The binder covers a surface of an archaeal ABM domain-containing protein where helices lie against β-strands. Aromatic and aliphatic side chains make up much of this patch, with polar and charged groups among them. Our binder is a nanobody, and it reaches the patch with its three loops, CDR1, CDR2 and CDR3.

Target sequence: MVYLLVKHKIKDYSKFKKAFLNNLDVVKDNGSQGGYIMRNSDDKNEVFVLLRWKDMDSFKKFSESKDTRLKSPKEGTVSNVEAWFFDDVEEF

Starting nanobody: EVQLVESGGGLVQPGGSLRLSCTASGMTSNAFGMGWYRQAPGNQRELAATITRDGRTKYADSVKGRFTISRDKNTVYLQMNSLKPEDTAVYYCHLAVVGTYLGSDNYWGQGTQVTVSS

Computed backbone of the complex, before any changes:
């Protein structure tokens, strides 16, 4: 089980969310087991996406997908991306 | 900005060995894979070897048992043994990073020539 946290600097939350949701079926079809979109309460132009993946191979398969359902956002919606991978995640 | 600098190519006789290296600069925590692709004249660029962030490797069938990919932080290596004339190609370093909307951004080196000839 691999958790991926991605921080996005964005210009327009509605456009970001719409673009992300357009990819959701492909993300799930490629082994994502769900996650969260979280908007920073102190900076509305910061959005975090947390997703669970069965393993790194599942994420790699998604990242290499040429599925026509995938849409890359145009420039101007996302200005910066940072990402972290986590193992051994515990829920309580 | 991400930059990839390859080295280690050259001319070698059949049966010889070469070690390629590629160092990524400007890379952030969002990298999840590195690898080597190769392109012979008139052909499409094809996979030679990849290594994921967690150390899983994948090889083209044509190089299995002869090539070994490894990674040390921001540097990826390709040890090429028992080289054959068919291995003659430009070898490109590849970096995959997490991009926007969970896609990937791909970066490529300028390539290093490997020539296997007597």
């Amino acid at each position: 089980m691999v958790y991926l946290l991605v921080k996005h600097k964005i210009k327009d939350y509605s456009k970001f969310k719409k673009a992300f949701l357009n990819n959701l079926d492909v993300v799930k079809d490629n082994g994502s087991q769900g996650g969260y979109i979280m908007r920073n309460s102190d900076d509305k132009n910061e959005v975090f996406v947390l997703l669970r993946w069965k393993d790194m191979d599942s994420f790699k398969k998604f990242s290499e997908s040429k599925d026509t359902r995938l849409k890359s956002p145009k420039e101007g919606t996302v200005s910066n991306v940072e990402a972290w991978f986590f193992d051994d995640v515990e829920e309580f | 900005e991400v930059q990839l600098v390859e080295s280690g190519g050259g001319l070698v006789q059949p049966g010889g060995s070469l070690r390629l290296s590629c160092t990524a600069s400007g890379m952030t925590s969002n990298a999840f894979g590195m690898g080597w692709y190769r392109q012979a004249p008139g052909n499409q660029r094809e996979l030679a070897a990849t290594i994921t962030r967690d150390g899983r490797t994948k090889y083209a069938d044509s190089v299995k048992g002869r090539f070994t990919i490894s990674r040390d932080k921001n540097t990826v290596y390709l040890q090429m043994n028992s080289l054959k004339p068919e291995d003659t190609a430009v070898y490109y370093c590849h970096l995959a990073v997490v991009g926007t909307y969970l896609g990937s951004d791909n970066y490529w080196g300028q390539g290093t020539q490997v020539t296997v000839s007597s």

Numbering runs sequentially along each chain and follows no antibody scheme. The structures, and whether a swap helps, hurts or preserves binding, are computed rather than measured. Each step makes its swaps in the baseline, the best design so far.

## Step 1: Positions 32, 54 and 101

If F32→V, D54→Y and Y101→F are made, the nanobody is predicted to bind worse. In the baseline, F32 lies against target F59, S63 and F85, D54 against target M56, and Y101 against target F16, A19, F20 and P73. The variant cannot be placed reliably, so its contacts are unknown. Losing the ring at 32 is one plausible cost.

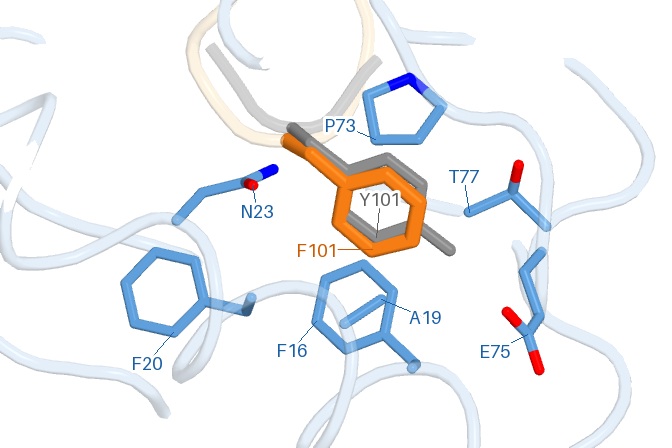
Y101→F near target F16, A19, F20 and P73, with the old side chain gray, the new one orange and target residues blue. Dashes in these pictures mark polar contacts in a single prediction; the discussion ignores those that don't recur across predictions.

## Step 2: Positions 32, 101 and 104

By the model's reckoning, the F32→Y, Y101→K, S104→G variant is a weaker binder than the baseline. Lysine brings a charge to a position facing nonpolar target residues, and glycine removes the hydroxyl that bonds to the backbone of target S63. Either could hurt, but there is no dependable structure to check.

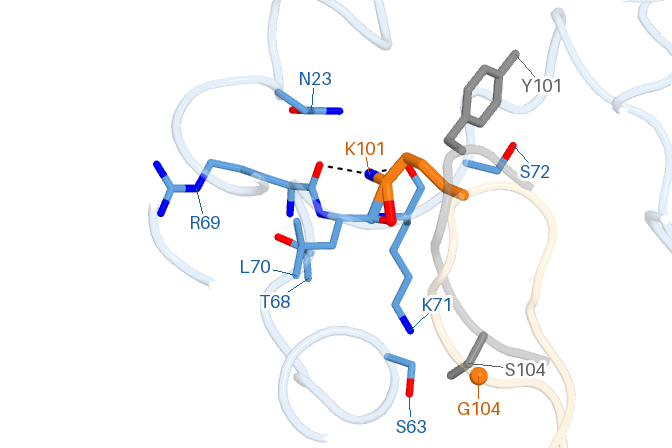
Y101→K and S104→G, with target N23, S63 and L70.

## Step 3: Positions 32, 53 and 104

On this prediction, F32→S, R53→K and S104→D would make binding weaker. Binder F32 and R53 both rest on target F85, and serine is too small to stand in for a ring. The new arrangement is uncertain, so lost packing is only an inference. The starting design remains the baseline.

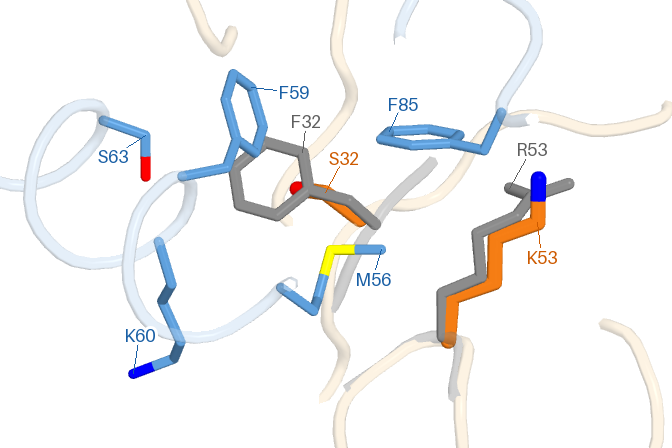
F32→S and R53→K, overlaid on the earlier pose, with target M56, F59 and F85.

## Step 4: Positions 29, 30 and 103

Set against the baseline, the S29→F, N30→S, G103→R variant is predicted to bind far better. G103 only grazes target F62, whereas arginine lies against it and hydrogen-bonds to the backbone of target F62 and S65. Carbonyls left exposed at a helix end are natural partners for arginine.

In CDR1, F29 gives up serine's bond to the backbone of target A83, while S30 stays in contact with that residue. Arginine is thus the likeliest contributor, though it is not tested alone. All three swaps carry forward.

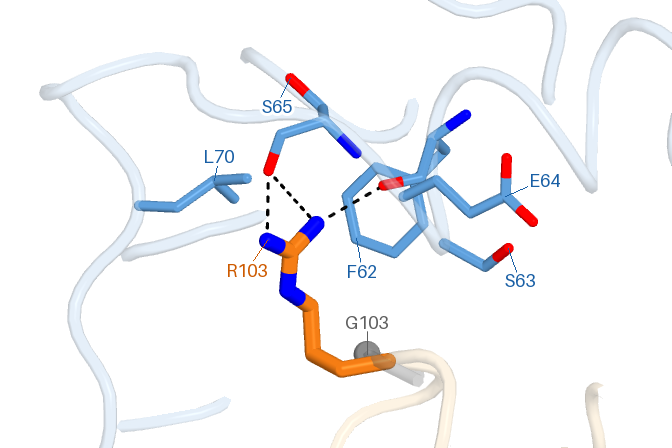
G103→R beside target F62, S63, E64 and S65.

## Step 5: Positions 30, 96 and 102

The predicted affinity with S30→Y, A96→Y and L102→W falls far below the baseline's. Every swap adds bulk. L102 already sits among target V6, F20, L51, W53 and F62, where tryptophan may not fit. The tyrosines could also crowd target A83 and E64, and the model offers no trustworthy placement to settle the matter.

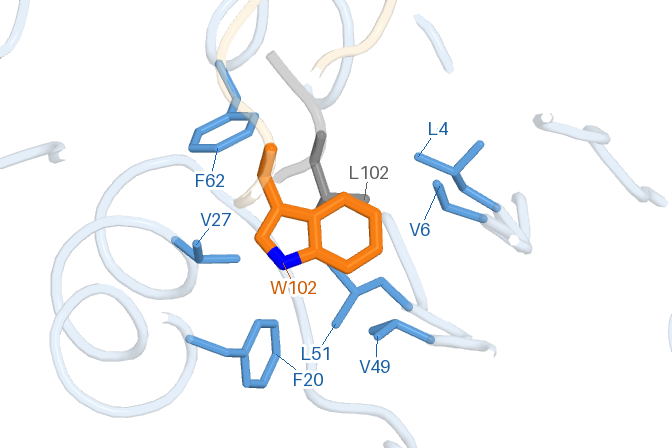
L102→W with target V6, F20, L51 and F62.

## Step 6: Positions 29, 99 and 103

The thing to know about F29→I, G99→E and R103→K is that together they greatly weaken the modelled interaction. I29 gains contact with target W84, and E99 forms a salt bridge with target K74. However, K103 keeps only the bond to target S65, and binder T100, Y101 and L102 lose target V81, V78 and F20, respectively. A new salt bridge apparently cannot pay for a loosened CDR3.

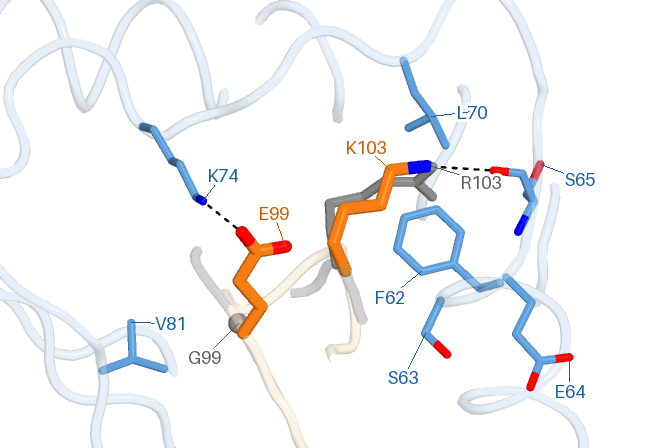
R103→K and G99→E, with target F62, S65 and K74.

## Step 7: Positions 100, 103 and 104

With T100→S, R103→G and S104→T, we expect the nanobody to bind worse. Without threonine's methyl group, S100 merely brushes target V78 and V81. G103 forfeits arginine's bonds to target F62 and S65, while T104 still bonds to the backbone of target S63. Both trimmed side chains may contribute.

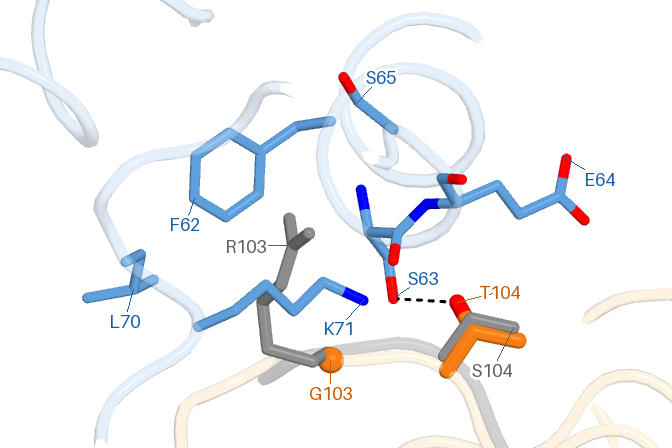
R103→G and S104→T, with target F62, S63, S65 and K71.

## Step 8: Positions 56 and 103

The model rates the R56→K, R103→G variant a weaker binder than the baseline. Lysine preserves the salt bridge to target D57, so suspicion falls on position 103. Glycine there makes a backbone hydrogen bond to target S63, which seems a poor substitute for arginine's hold on target F62 and S65.

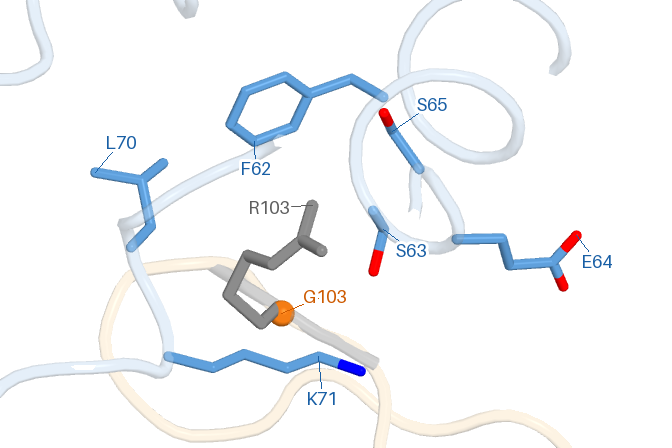
R103→G near target F62, S63 and S65.

## Step 9: Positions 29, 32 and 103

On this prediction, F29→P, F32→I and R103→N would make binding much weaker. Proline constrains CDR1, isoleucine lacks the flat face that F32 presents to target F59 and F85, and asparagine lacks arginine's reach toward the target backbone. These explanations remain conjecture, because the variant finds no convincing pose.

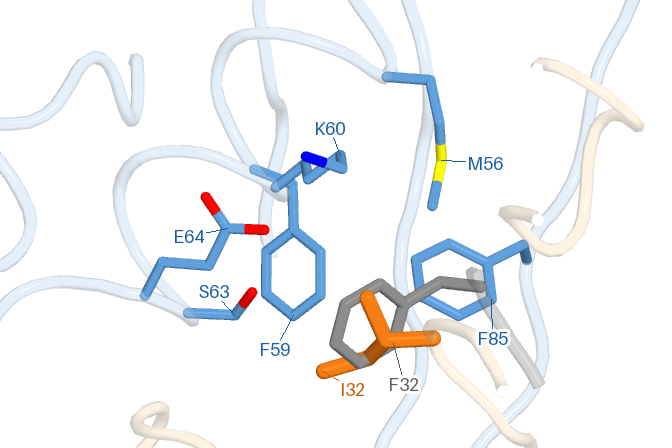
F32→I with target F59, K60, S63 and F85.

## Step 10: Positions 52 and 100

When the T52→L, T100→S variant is compared with the baseline, its computed binding is better. L52 keeps the contact with target M56 and also reaches target K60. Both have long nonpolar stretches that suit leucine. S100 retains target V78 but lets go of V81.

Elsewhere, the Y101 backbone bonds to target H8, L102 meets target F59, and R103 adds a bond to the backbone of target S63, although F32 loses its contact with that serine. The gain could come from either loop, and both swaps join the baseline.

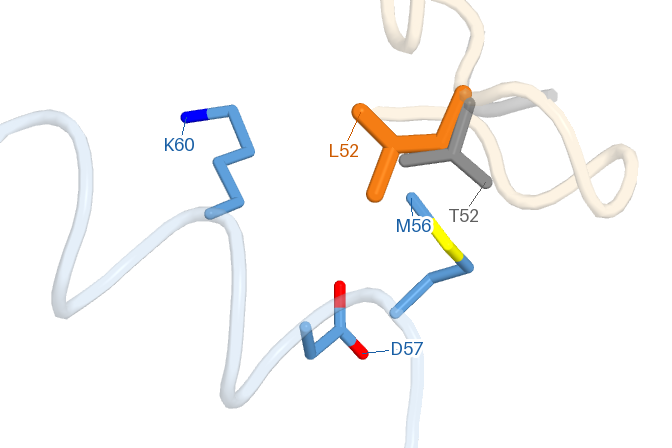
T52→L beside target M56, D57 and K60.

## Step 11: Positions 101 and 104

The predicted affinity with Y101→F and S104→A roughly equals the baseline's. Each swap removes a hydroxyl. F101 still lies against target F16, A19, F20 and P73, and A104 keeps the backbone-to-backbone bond with target S63. Neither hydroxyl appears necessary here, but without a gain the swaps are not kept.

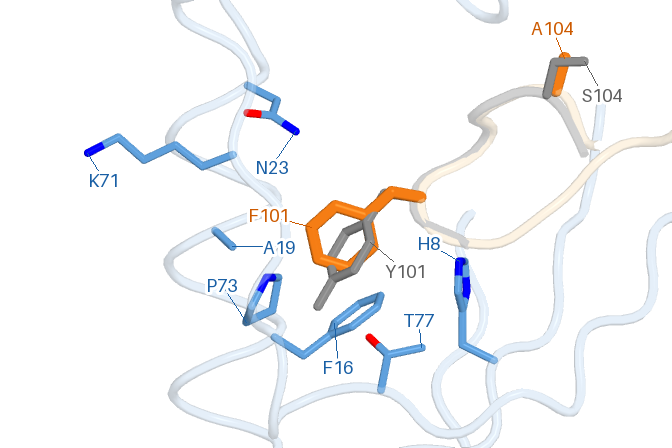
Y101→F and S104→A, with target H8, F16, A19 and P73.

## Step 12: Positions 98 and 103

The point about V98→N and R103→N is that they sharply weaken the predicted interaction. V98 nestles among target L4, V6, F59, A83 and F85, where an amide would shed water and find few polar partners. Arginine's bonds to the target backbone are probably lost too. With the new pose unresolved, we cannot divide the blame.

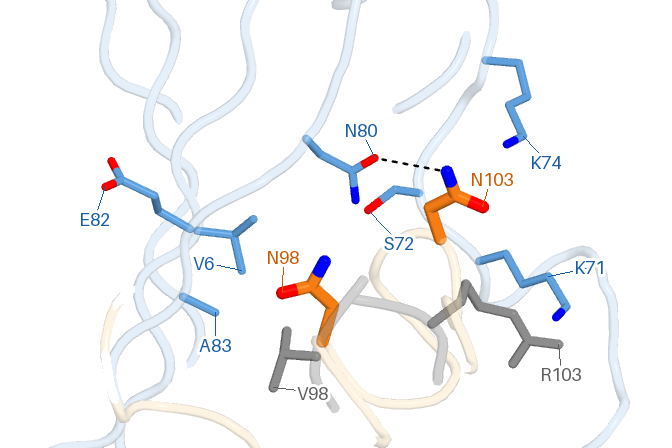
V98→N and R103→N, with target V6, K74, E82 and A83.

## Step 13: Positions 33, 101 and 104

If G33→A, Y101→F and S104→A are made, the nanobody is expected to bind about equally well. This repeats step 11 with an extra methyl group at 33, which just brushes target K60. Binder S30 loses a bond to the backbone of target A83 at little apparent cost. The baseline stays as it is.

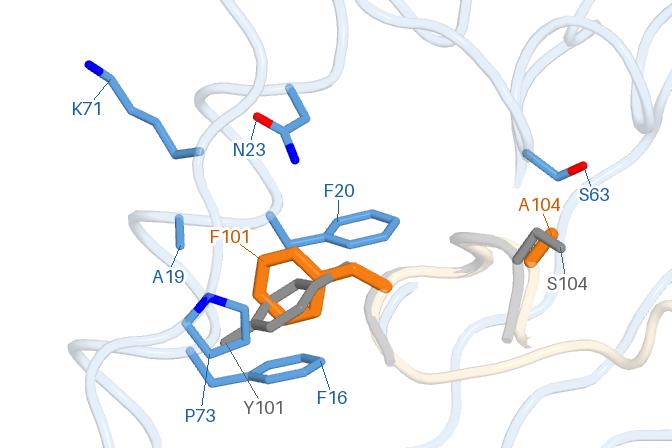
Y101→F and S104→A, with target F16, F20, S63 and P73.

## Step 14: Positions 32, 101 and 103

By the model's reckoning, the F32→Y, Y101→F, R103→G variant binds less well than the baseline. Y32 preserves the ring's packing and adds a hydrogen bond to target E64. F101, tolerated in steps 11 and 13, here slips away from target P73 and V78. As in step 8, the likeliest cost is losing arginine's grip on target F62 and S65.

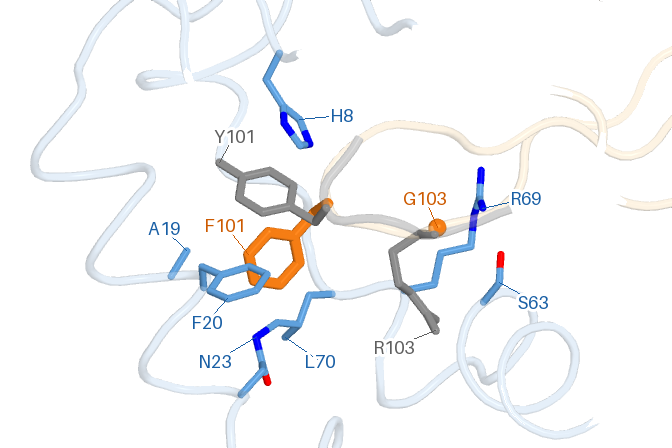
Y101→F and R103→G, with target A19, F20, S63 and R69.

## Step 15: Positions 32, 98 and 102

On this prediction, F32→K, V98→E and L102→F would make binding far weaker. All three original side chains touch target F59 in the hydrophobic middle of the site. Burying charges there should be costly, and the larger ring at 102 may add crowding. No reliable structure is available to confirm either idea.

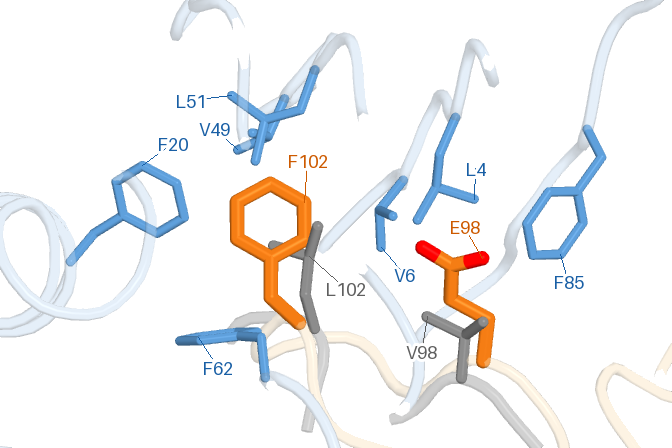
L102→F and V98→E, overlaid on the earlier pose, with target L4, V6, L51 and F85.

## Step 16: Positions 29, 104 and 106

Weighed against the baseline, the F29→N, S104→A, N106→H variant is predicted to bind better. F29 simply rests on target A83. Asparagine hydrogen-bonds to that residue's backbone and to target E82, and lies against target E82 and W84, so an amide seems well matched to this strand.

H106 reaches target E64, where N106 has no steady contact. A104 behaves like the serine it replaces, and L102 loses touch with target F20. Positions 29 and 106 are the probable sources of the gain, and all three swaps carry forward.

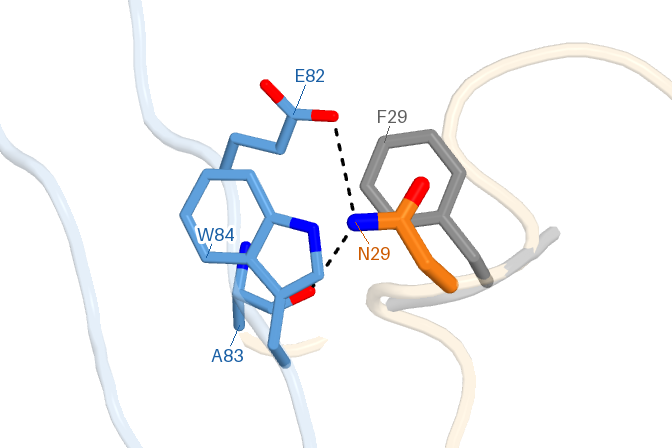
F29→N beside target E82, A83 and W84.

## Step 17: Positions 29 and 53

The computed affinity with N29→D and R53→G trails the baseline's. Aspartate cannot donate asparagine's hydrogen bonds and may be repelled by target E82, and it keeps only a faint contact with target A83. Meanwhile, glycine gives up R53's packing against target M56 and F85. Either loss could explain the result.

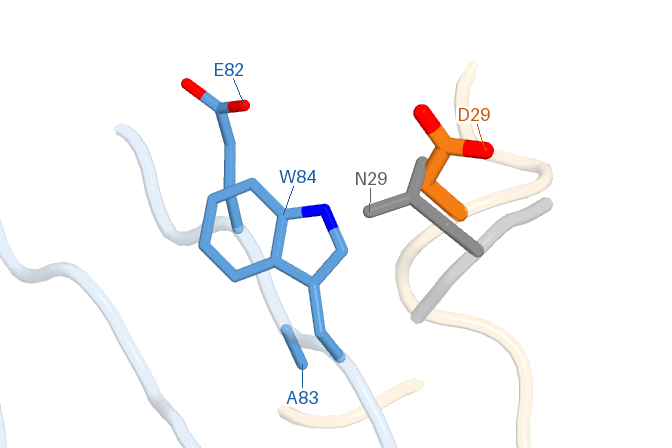
N29→D beside target E82, A83 and W84.

## Step 18: Positions 32, 99 and 102

What to know about F32→Y, G99→S and L102→N is that they weaken the modelled interaction. Y32 adds hydrogen bonds to target S63 and E64, and S99 only skims target N80. N102 keeps target F62 but loses V6, L51 and F59, and binder N29 loses its bonds to the target strand. The added polar contacts apparently do not make up for these losses.

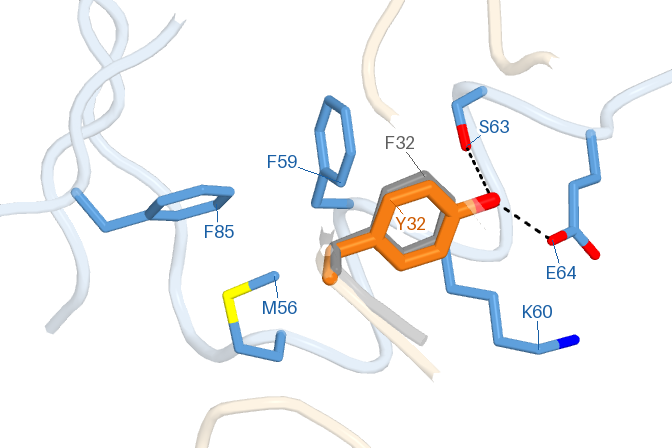
F32→Y with target F59, S63, E64 and F85.

## Step 19: Positions 98, 100 and 101

If V98→L, S100→H and Y101→Q are made, predicted binding is far worse. L98 loses target F85. Q101 bonds to the backbone of target F20 but gives up target H8, F16 and P73, although H100 now touches that proline. Binder L102 also loses target V6 and F59, which suggests that the whole loop sits less well.

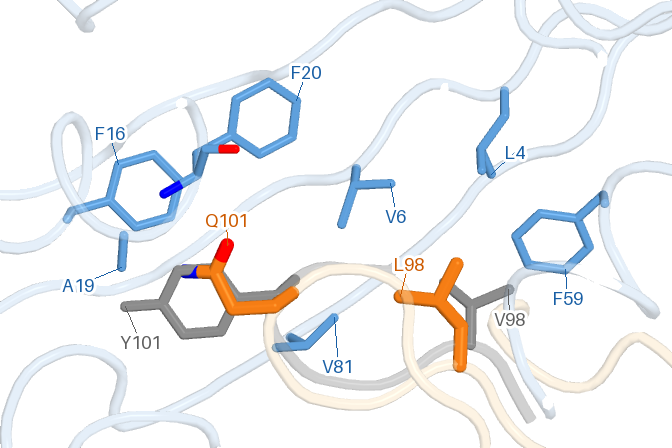
Y101→Q and V98→L, with target V6, F16, F20 and F59.

## What the target wants

The best design comes from step 16, and its predicted binding is far better than that of the start. It carries S29→N, N30→S, T52→L, T100→S, G103→R, S104→A and N106→H.

Final nanobody: EVQLVESGGGLVQPGGSLRLSCTASGMTNSAFGMGWYRQAPGNQRELAATILRDGRTKYADSVKGRFTISRDKNTVYLQMNSLKPEDTAVYYCHLAVVGSYLRADHYWGQGTQVTVSS

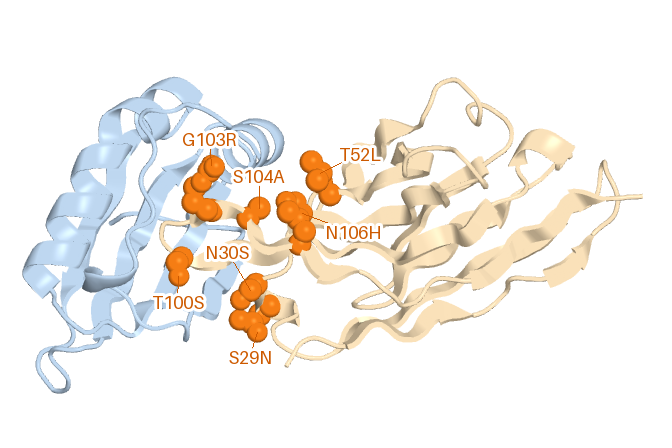
The final complex, with the target pale blue, the binder pale orange and side chains that differ from the start as orange spheres.

Because the swaps come in groups, the preferences at single positions are inferences. The predictions favor a hydrophobic center on the binder: phenylalanine at 32 against target F59 and F85, valine at 98 and leucine at 102 near target V6 and F59, and an aromatic ring at 101, with or without a hydroxyl, against target F16 and F20.

Around that center, they favor arginine at 103 to bond to the target backbone at F62, S63 and S65, and asparagine at 29 for target E82 and A83. Leucine at 52 covers target M56 and K60, histidine at 106 meets target E64, and a positive charge at 56 pairs with target D57. Binder position 104 bonds through its backbone, so serine or alanine serves.

The predictions disfavor charged or polar replacements for the central nonpolar side chains, extra bulk at 98 or 102, an acid at 29, and every tested replacement of arginine at 103. Variants that gain a hydrogen bond or salt bridge while giving up much of the CDR3 packing are predicted to bind worse.